Side-chain substitutions in a nanobody aimed at a DUF2789 domain-containing protein

The target is a DUF2789 domain-containing protein from Oceanospirillaceae, and the site considered here is chemically mixed. Its helices present aromatic residues (F53, Y60, W64) beside polar ones (Q14, S49, Q50, S57) and charged ones (K13, D52, E56), while its loops add G16, S47, S62 and K63. A binder must cover greasy surface without stranding the polar and charged groups around it, and must avoid setting like charges against each other. The binder is a nanobody (VHH) of 118 residues, which meets the target through its three variable loops, CDR1, CDR2 and CDR3. Every structure and every outcome described here is computed, and no experiment has yet checked any of them.

Target, DUF2789 domain-containing protein: MLYYDTEMQQLFKQLGLNDDPDSIDDFIEQNKIYTHELHIADAPCWSKSQSDFLRESIYYDSKWSDSIDELDIILRN

Starting nanobody: QVQLVQSGGGLVQAGGSLRLSCAASVRDFSLYTMGWYRQAPGKQRELVADIYVGGRTDYADSGKGRFTISRDNAKNTVYLQMNRLKPEDTAVYYCHAGNGFPVEDEAWGQGTQVTVSS

Predicted starting complex, target first:
């Protein structure tokens, strides 16, 4: 079980996903991004609202942008 | 700017139900976390319920099982259905939007009085 800090758990909660560590692990394992050029907001795992939230948060450099960048790294490993 | 206009509320007997509504004046309503808070006289404002971008909901223990938060993104509206009301639920209820979204940090509705008589 990987350790996830409070900010990562809050991002999952904000996206409307289960935010316990096991659920985060499962989500990551099920939704790995293998396409190098694919924007994280364009990954097929997101609903329209989730995709739009991610895209807008990155575009505006919101409070969520650092956690989204971390998730992006994790999803591509 | 986000503007929140609340409706509903009023006087109800214990055991009764009320539905609060909050209409938001924003373009991208679906991107906001919405919530309901309440403040009884002499007490601090406390969370009642949140609804997140993906549709997940969280409830404070005081209303869990009796209160339901929902949203209608087509109408830019969030609701609080309150069932089996108790005198202890008497408070001013506030709609809340935002938290960390870059266009709007935080916005509050004007408040709606809910009074539950025994």
């Amino acid at each position: 079980m990987l350790y996830y800090d409070t900010e990562m758990q809050q991002l999952f909660k904000q996206l409307g996903l289960n935010d316990d560590p096991d659920s985060i692990d499962d989500f990551i394992e099920q939704n790995k991004i293998y396409t190098h050029e694919l924007h994280i907001a364009d990954a097929p795992c997101w609903s329209k609202s989730q995709s739009d939230f991610l895209r807008e948060s990155i575009y505006y450099d919101s409070k969520w942008s650092d956690s989204i960048d971390e998730l992006d790294i994790i999803l591509r490993n | 700017q986000v503007q929140l206009v609340q409706s509903g509320g009023g006087l109800v007997q214990a055991g009764g139900s009320l539905r609060l509504s909050c209409a938001a004046s924003v373009r991208d309503f679906s991107l906001y976390t919405m919530g309901w808070y309440r403040q009884a006289p002499g007490k601090q404002r406390e969370l009642v319920a949140d609804i997140y971008v993906g549709g997940r909901t969280d409830y404070a223990d005081s209303g869990k099982g009796r209160f339901t938060i929902s949203r209608d993104n087509a109408k830019n509206t969030v609701y609080l259905q309150m069932n089996r009301l108790k005198p202890e639920d008497t408070a001013v209820y506030y709609c809340h939007a935002g938290n960390g979204f870059p266009v709007e940090d935080e916005a509050w509705g004007q408040g709606t009085q809910v009074t539950v008589s025994s």

The starting nanobody is the first parent, and each variant is compared with the parent current at that point. The model does not settle on a reliable arrangement for this first complex, so its contacts cannot be described.

The first variant carries V53A, in CDR2. It is predicted to bind worse, and the parent is kept. Alanine keeps the nonpolar character of valine but has less surface to bury, which may matter here. Neither complex has a dependable modelled pose, however, so no contact can be cited in support.

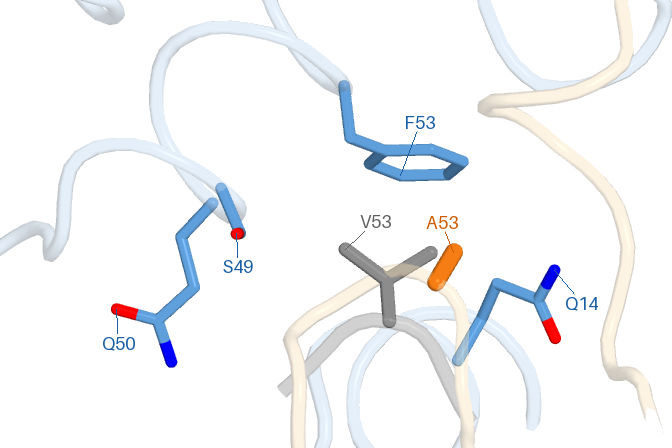
Close-up of V53A, with the old side chain gray, the new one orange, and target residues Q14, S49, Q50 and F53 blue. In every panel, a dashed line is a polar contact in that particular model; the text counts only contacts that most of the models share.

The next variant carries D58E, also in CDR2. It is predicted to improve binding and becomes the parent. In the new model, E58 forms a salt bridge with target K13. Aspartate and glutamate carry the same negative charge, so the likely benefit is the longer reach of glutamate, although the contacts of D58 are unknown.

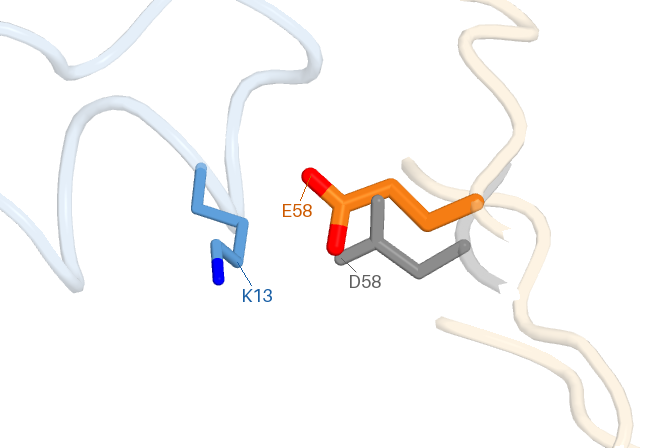
Close-up of D58E beside target residue K13.

T33V changes a CDR1 residue from polar to nonpolar. The variant is predicted to bind worse than the parent, which stays in place. In the parent, T33 hydrogen-bonds to target Q14. Valine's side chain cannot do this, and the variant's pose is too uncertain to show any replacement contact. The lost hydrogen bond is a plausible reason for the drop in this parent, where position 98 is still glycine.

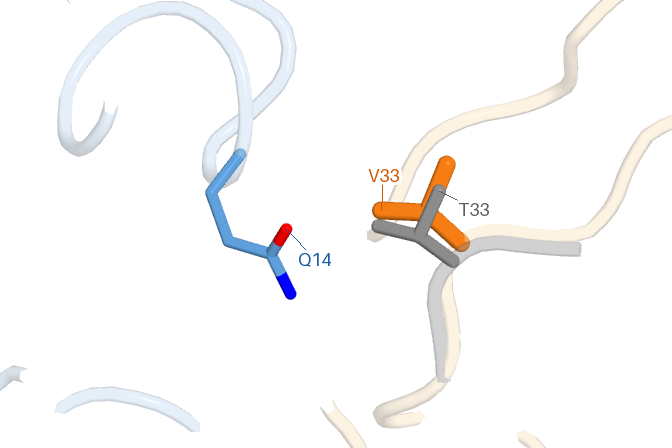
Close-up of T33V beside target residue Q14.

G100R places a long, positively charged side chain in CDR3. Predicted affinity is much lower, and the parent is unchanged. G100 pairs with target K63 through a hydrogen bond between the two backbones, and the variant yields no trustworthy pose in which to look for it. Arginine brings both bulk and a positive charge close to a lysine, and either could be unfavorable.

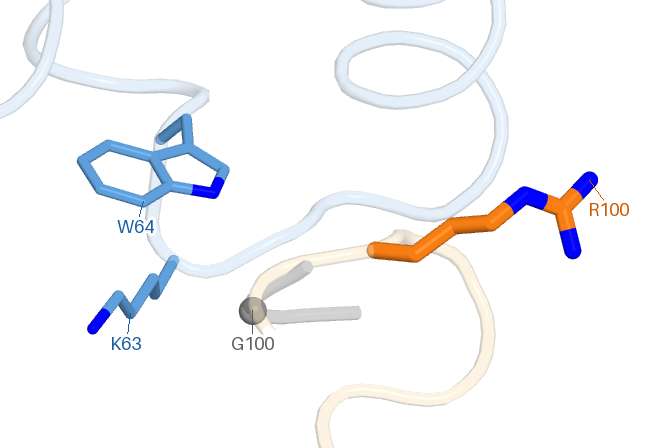
Close-up of G100R, with the variant laid onto the earlier design's pose, beside target residues K63 and W64.

G98Y, also in CDR3, replaces a residue that has no side chain with a large aromatic one. It is expected to enhance affinity, and this variant becomes the parent. G98 makes only slight contact with target Q14. Y98 hydrogen-bonds to Q14 through its backbone, hydrogen-bonds to K63 and lies against W64. Elsewhere, the binder's Y52 now packs on G16 and its R56 hydrogen-bonds to N18. Tyrosine probably suits this spot because it offers both an aromatic face and a polar hydroxyl.

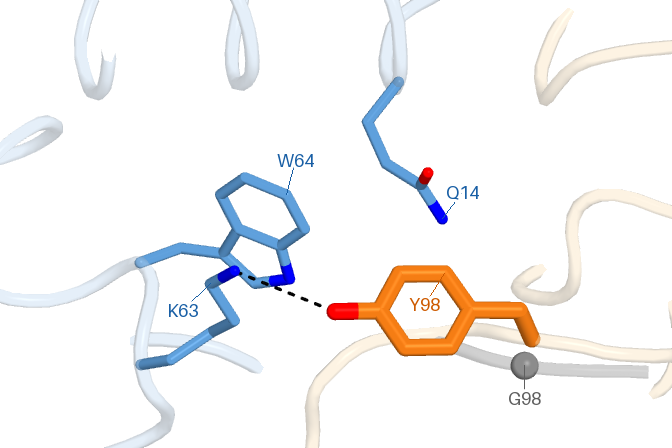
Close-up of G98Y beside target residues Q14, K63 and W64.

T33V is then made again, this time in the parent that carries Y98. Here it is predicted to bind better, and it is carried forward. The hydrogen bond from T33 to target Q14 gives way to nonpolar packing of V33 on the same residue. Y98 also comes to pack on Q14, while giving up its hydrogen bond to K63 and its contact with W64. The same substitution has opposite predicted effects in the two parents, so its value seems to depend on its surroundings; Y98 may help by sharing the cover over Q14.

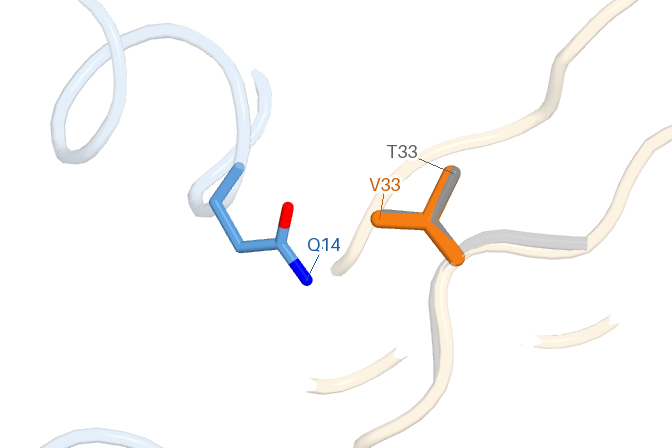
Close-up of T33V beside target residue Q14.

Y52F removes a single hydroxyl from a CDR2 side chain. Predicted affinity is essentially unchanged, and the parent is retained. Both Y52 and F52 pack on target K13, Q14 and G16. The hydroxyl makes no modelled contact with the target, which fits the idea that the aromatic ring does the work at this position.

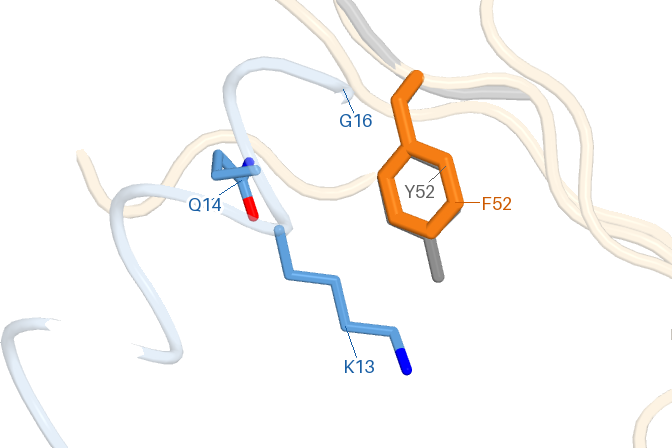
Close-up of Y52F beside target residues K13, Q14 and G16.

Y98R exchanges the CDR3 tyrosine for a positively charged side chain. It is predicted to impair binding severely, so the parent stands. Y98 packs on target Q14 and hydrogen-bonds to it through its backbone, whereas R98 keeps no lasting contact with the target. Other contacts go as well: V33 with Q14, V53 with L15, and the backbone hydrogen bond from N99 to W64. Arginine lacks the aromatic ring and adds positive charge in a region that already holds K63, which may be why it fits poorly.

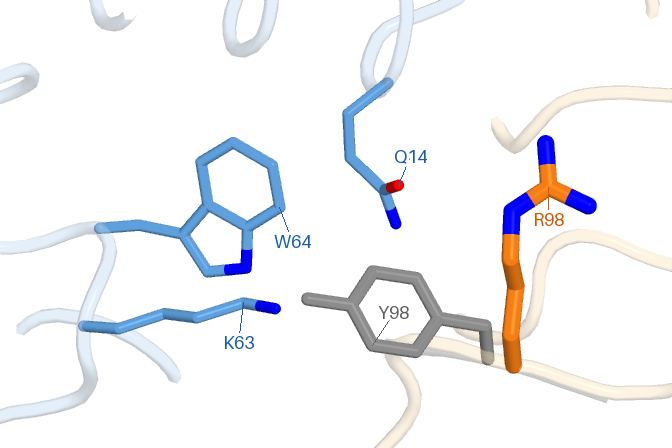
Close-up of Y98R beside target residues Q14, K63 and W64.

F101R makes a similar exchange, aromatic for charged, further along CDR3. Predicted affinity is again much lower, and the parent is kept. F101 is buried against target F53, E56, S57, S62 and W64. R101 forms a salt bridge with E56 but loses that broad packing, and the neighboring P102 loses its contact with Y60. New contacts from V53 to Q14 and from G54 to L15 do not make up the difference. One salt bridge appears to be a poor trade for so much nonpolar burial.

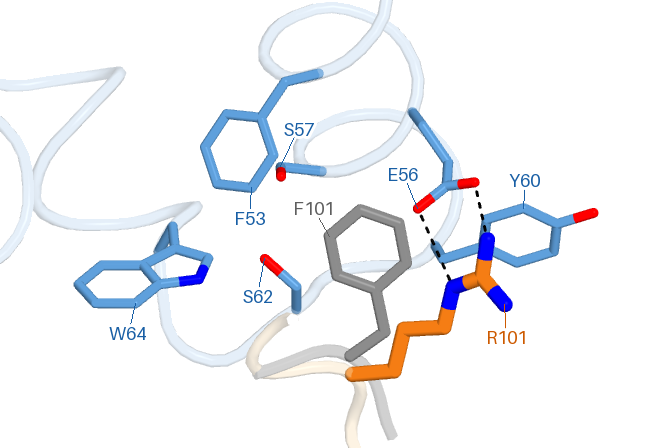
Close-up of F101R beside target residues F53, E56, S57, Y60, S62 and W64.

The next variant combines four substitutions: V33S in CDR1, Y52F in CDR2, and N99R and F101I in CDR3. Together they are expected to reduce affinity greatly, and the parent remains. S33 hydrogen-bonds to target Q14 where V33 packs on it. F52 keeps K13 and Q14 but loses G16, and R99 retains the backbone hydrogen bond to W64. I101 makes only faint contact with Y60 and S62, and P102 leaves Y60. Gains by R56 at L17 and by Y98 at K63 and W64 do not offset this. The thinner nonpolar contact around position 101 may contribute, but Y52F alone is neutral and the other three changes are not separated.

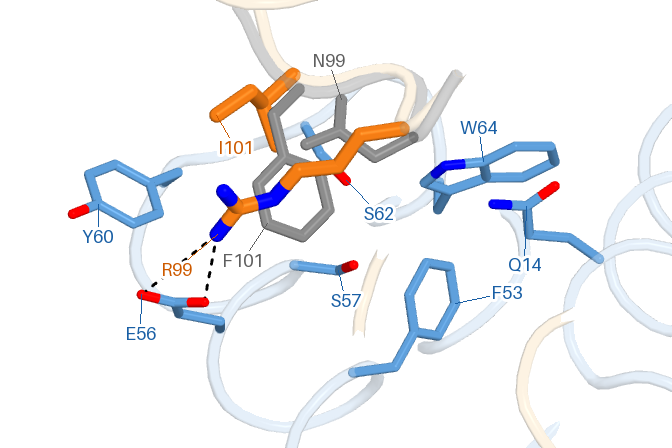
Close-up of F101I and N99R beside target residues Q14, F53, E56, S57, Y60, S62 and W64.

Y52W enlarges the CDR2 aromatic side chain. The variant is predicted to bind far worse, leaving the parent in place. Y52 packs on target K13, Q14 and G16, but with W52 the model no longer gives a reliable complex. Since phenylalanine is tolerated here, aromatic character alone is not enough, and the greater size of tryptophan is the likelier difficulty.

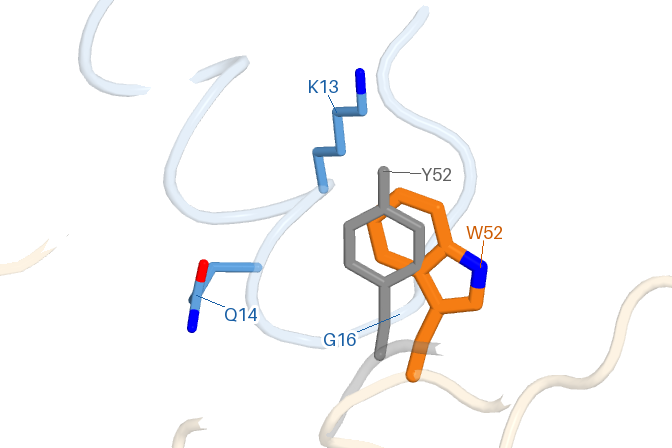
Close-up of Y52W beside target residues K13, Q14 and G16.

G100T adds a small, polar, branched side chain in CDR3. Predicted affinity falls sharply, and the parent is not replaced. The backbone pairing of G100 with target K63 is lost. T100 instead packs on K63 and W64 and hydrogen-bonds to W64, while R56 gains L17 and E104 forms a salt bridge with K63. Against these gains, V33 and Y52 both leave Q14, and Y52 also leaves G16. Even a modest side chain at position 100 may therefore disturb its neighbors, though the contact changes alone do not account for so large a drop.

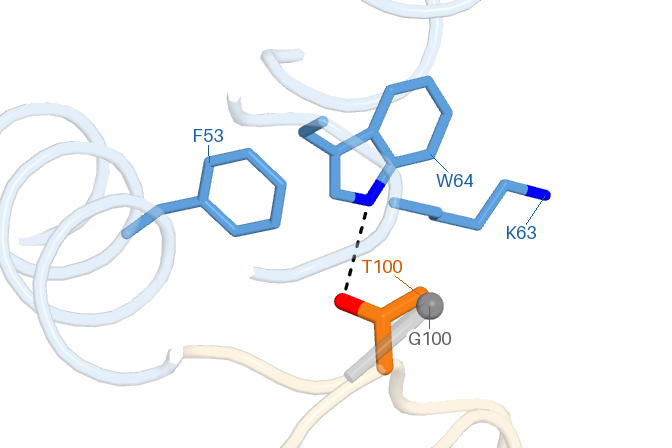
Close-up of G100T beside target residues F53, K63 and W64.

G100W tests the same position with a large aromatic side chain. It is predicted to impair binding strongly, and the parent is kept. G100 pairs with the backbone of target K63, while the tryptophan variant gives no dependable pose. Bulk is a reasonable suspect, as glycine leaves space that tryptophan would have to fill.

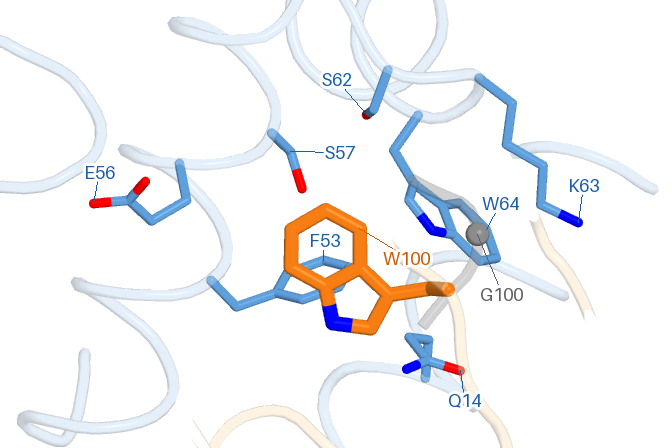
Close-up of G100W beside target residues Q14, F53, E56, S57, S62, K63 and W64.

Another four-part variant carries L31N in CDR1, G54V in CDR2, and Y98F and F101L in CDR3. It is predicted to bind much worse, so the parent does not change. In the parent, L31 packs on target D52, F53 and E56, G54 lightly touches L15, S47, S49 and Q50, Y98 holds Q14, and F101 covers F53, E56, S57, S62 and W64. The variant has no reliable pose, so none of its contacts can be compared. L31N puts a polar group where a nonpolar one was buried, which may hurt, but the share of each substitution is unknown.

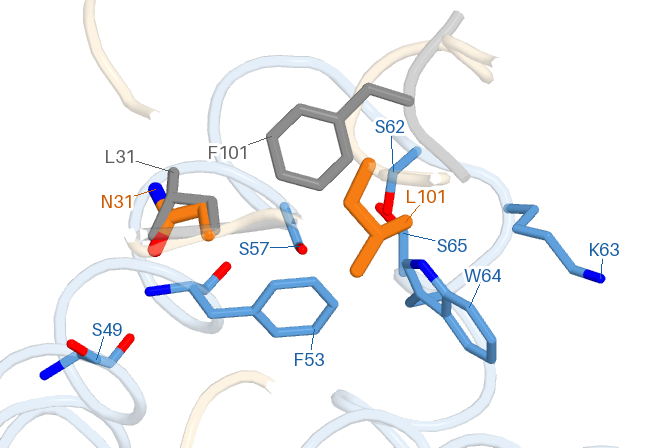
Close-up of F101L and L31N, with the variant laid onto the earlier design's pose, beside target residues S49, F53, S57, S62, K63, W64 and S65.

S30Y replaces a small CDR1 residue with a large aromatic one. Predicted affinity is much lower, and the parent holds. S30 has only marginal contact with target S49, so little is lost by removing serine itself. The Y30 complex cannot be modelled with confidence, and the added size may be what this edge of the interface does not accommodate.

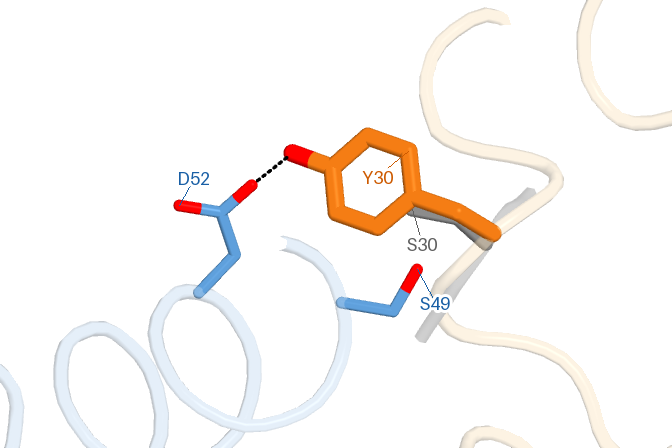
Close-up of S30Y beside target residues S49 and D52.

A further combination joins Y52F and R56A in CDR2 with F101I and P102S in CDR3. It is predicted to improve binding and becomes the parent. F52 keeps K13, Q14 and G16. A56 still packs on target G16 but gives up R56's contacts with L17 and N18, including hydrogen bonds to both. I101 packs on F53, E56, S57, Y60 and S62, losing W64 but gaining Y60, while S102 drops P102's packing on Y60 and S62. Y98 gains a hydrogen bond to K63, and the backbone of G100 now hydrogen-bonds to W64 instead of pairing with K63. V53 loses L15. Isoleucine evidently can supply the nonpolar cover at 101, but which substitutions drive the gain cannot be told.

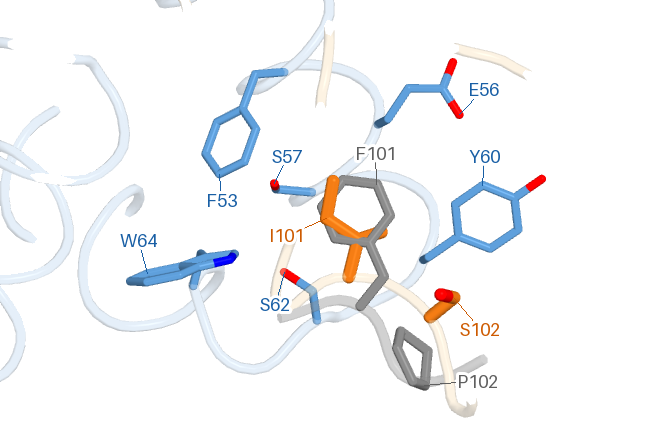
Close-up of F101I and P102S beside target residues F53, E56, S57, Y60, S62 and W64.

G100Q introduces a flexible polar side chain into this new parent. Predicted affinity drops steeply, and the parent is retained. Q100 keeps the backbone hydrogen bond to target W64, adds a hydrogen bond to K63 and packs on both residues. Meanwhile Y98 loses its hydrogen bonds to Q14 and K63, and I101 loses S57. The new side chain may compete with Y98 for the same surface, making its own contacts at a neighbor's expense.

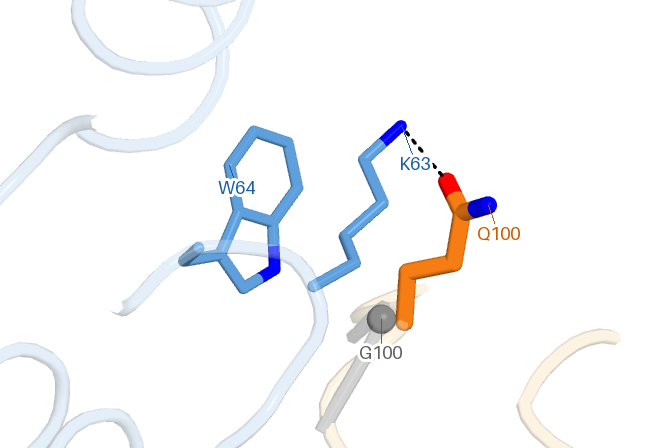
Close-up of G100Q beside target residues K63 and W64.

The best design overall is therefore the parent of that last variant. It differs from the starting nanobody by T33V, Y52F, R56A, D58E, G98Y, F101I and P102S, and is predicted to bind far better.

Final nanobody: QVQLVQSGGGLVQAGGSLRLSCAASVRDFSLYVMGWYRQAPGKQRELVADIFVGGATEYADSGKGRFTISRDNAKNTVYLQMNRLKPEDTAVYYCHAYNGISVEDEAWGQGTQVTVSS

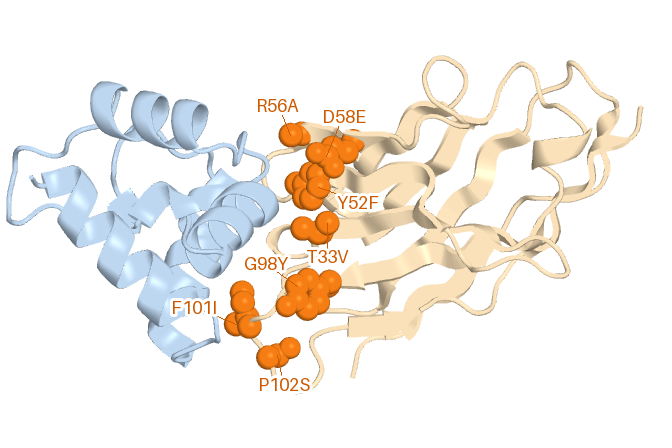
The whole final complex, with the target pale blue, the binder pale orange, and the side chains that differ from the start shown as orange spheres.

Taken together, the predictions favor a binder that covers the target's helices with nonpolar side chains and places polar groups sparingly. At position 101, a sizeable nonpolar residue lies over F53, E56, S57 and S62; phenylalanine and isoleucine can both serve, although isoleucine appears in one favorable and one unfavorable combination, and arginine is disfavored. L31 adds nonpolar cover on D52, F53 and E56, and V53 does so on S49, Q50 and F53. Position 52 calls for an aromatic ring no larger than tyrosine against K13, Q14 and G16. Position 98 favors tyrosine, which reaches both Q14 and K63, over glycine or arginine. Valine at 33 is favored once Y98 is present, but not before. An acidic residue at 58 can pair with K13, and glutamate is preferred to aspartate. Position 100 is best left as glycine: arginine, threonine, tryptophan and glutamine all carry a large predicted penalty, even when they make new contacts. Bulk at position 30 is also best avoided. The roles of A56 and S102 remain open, since both arrive only as part of a combination.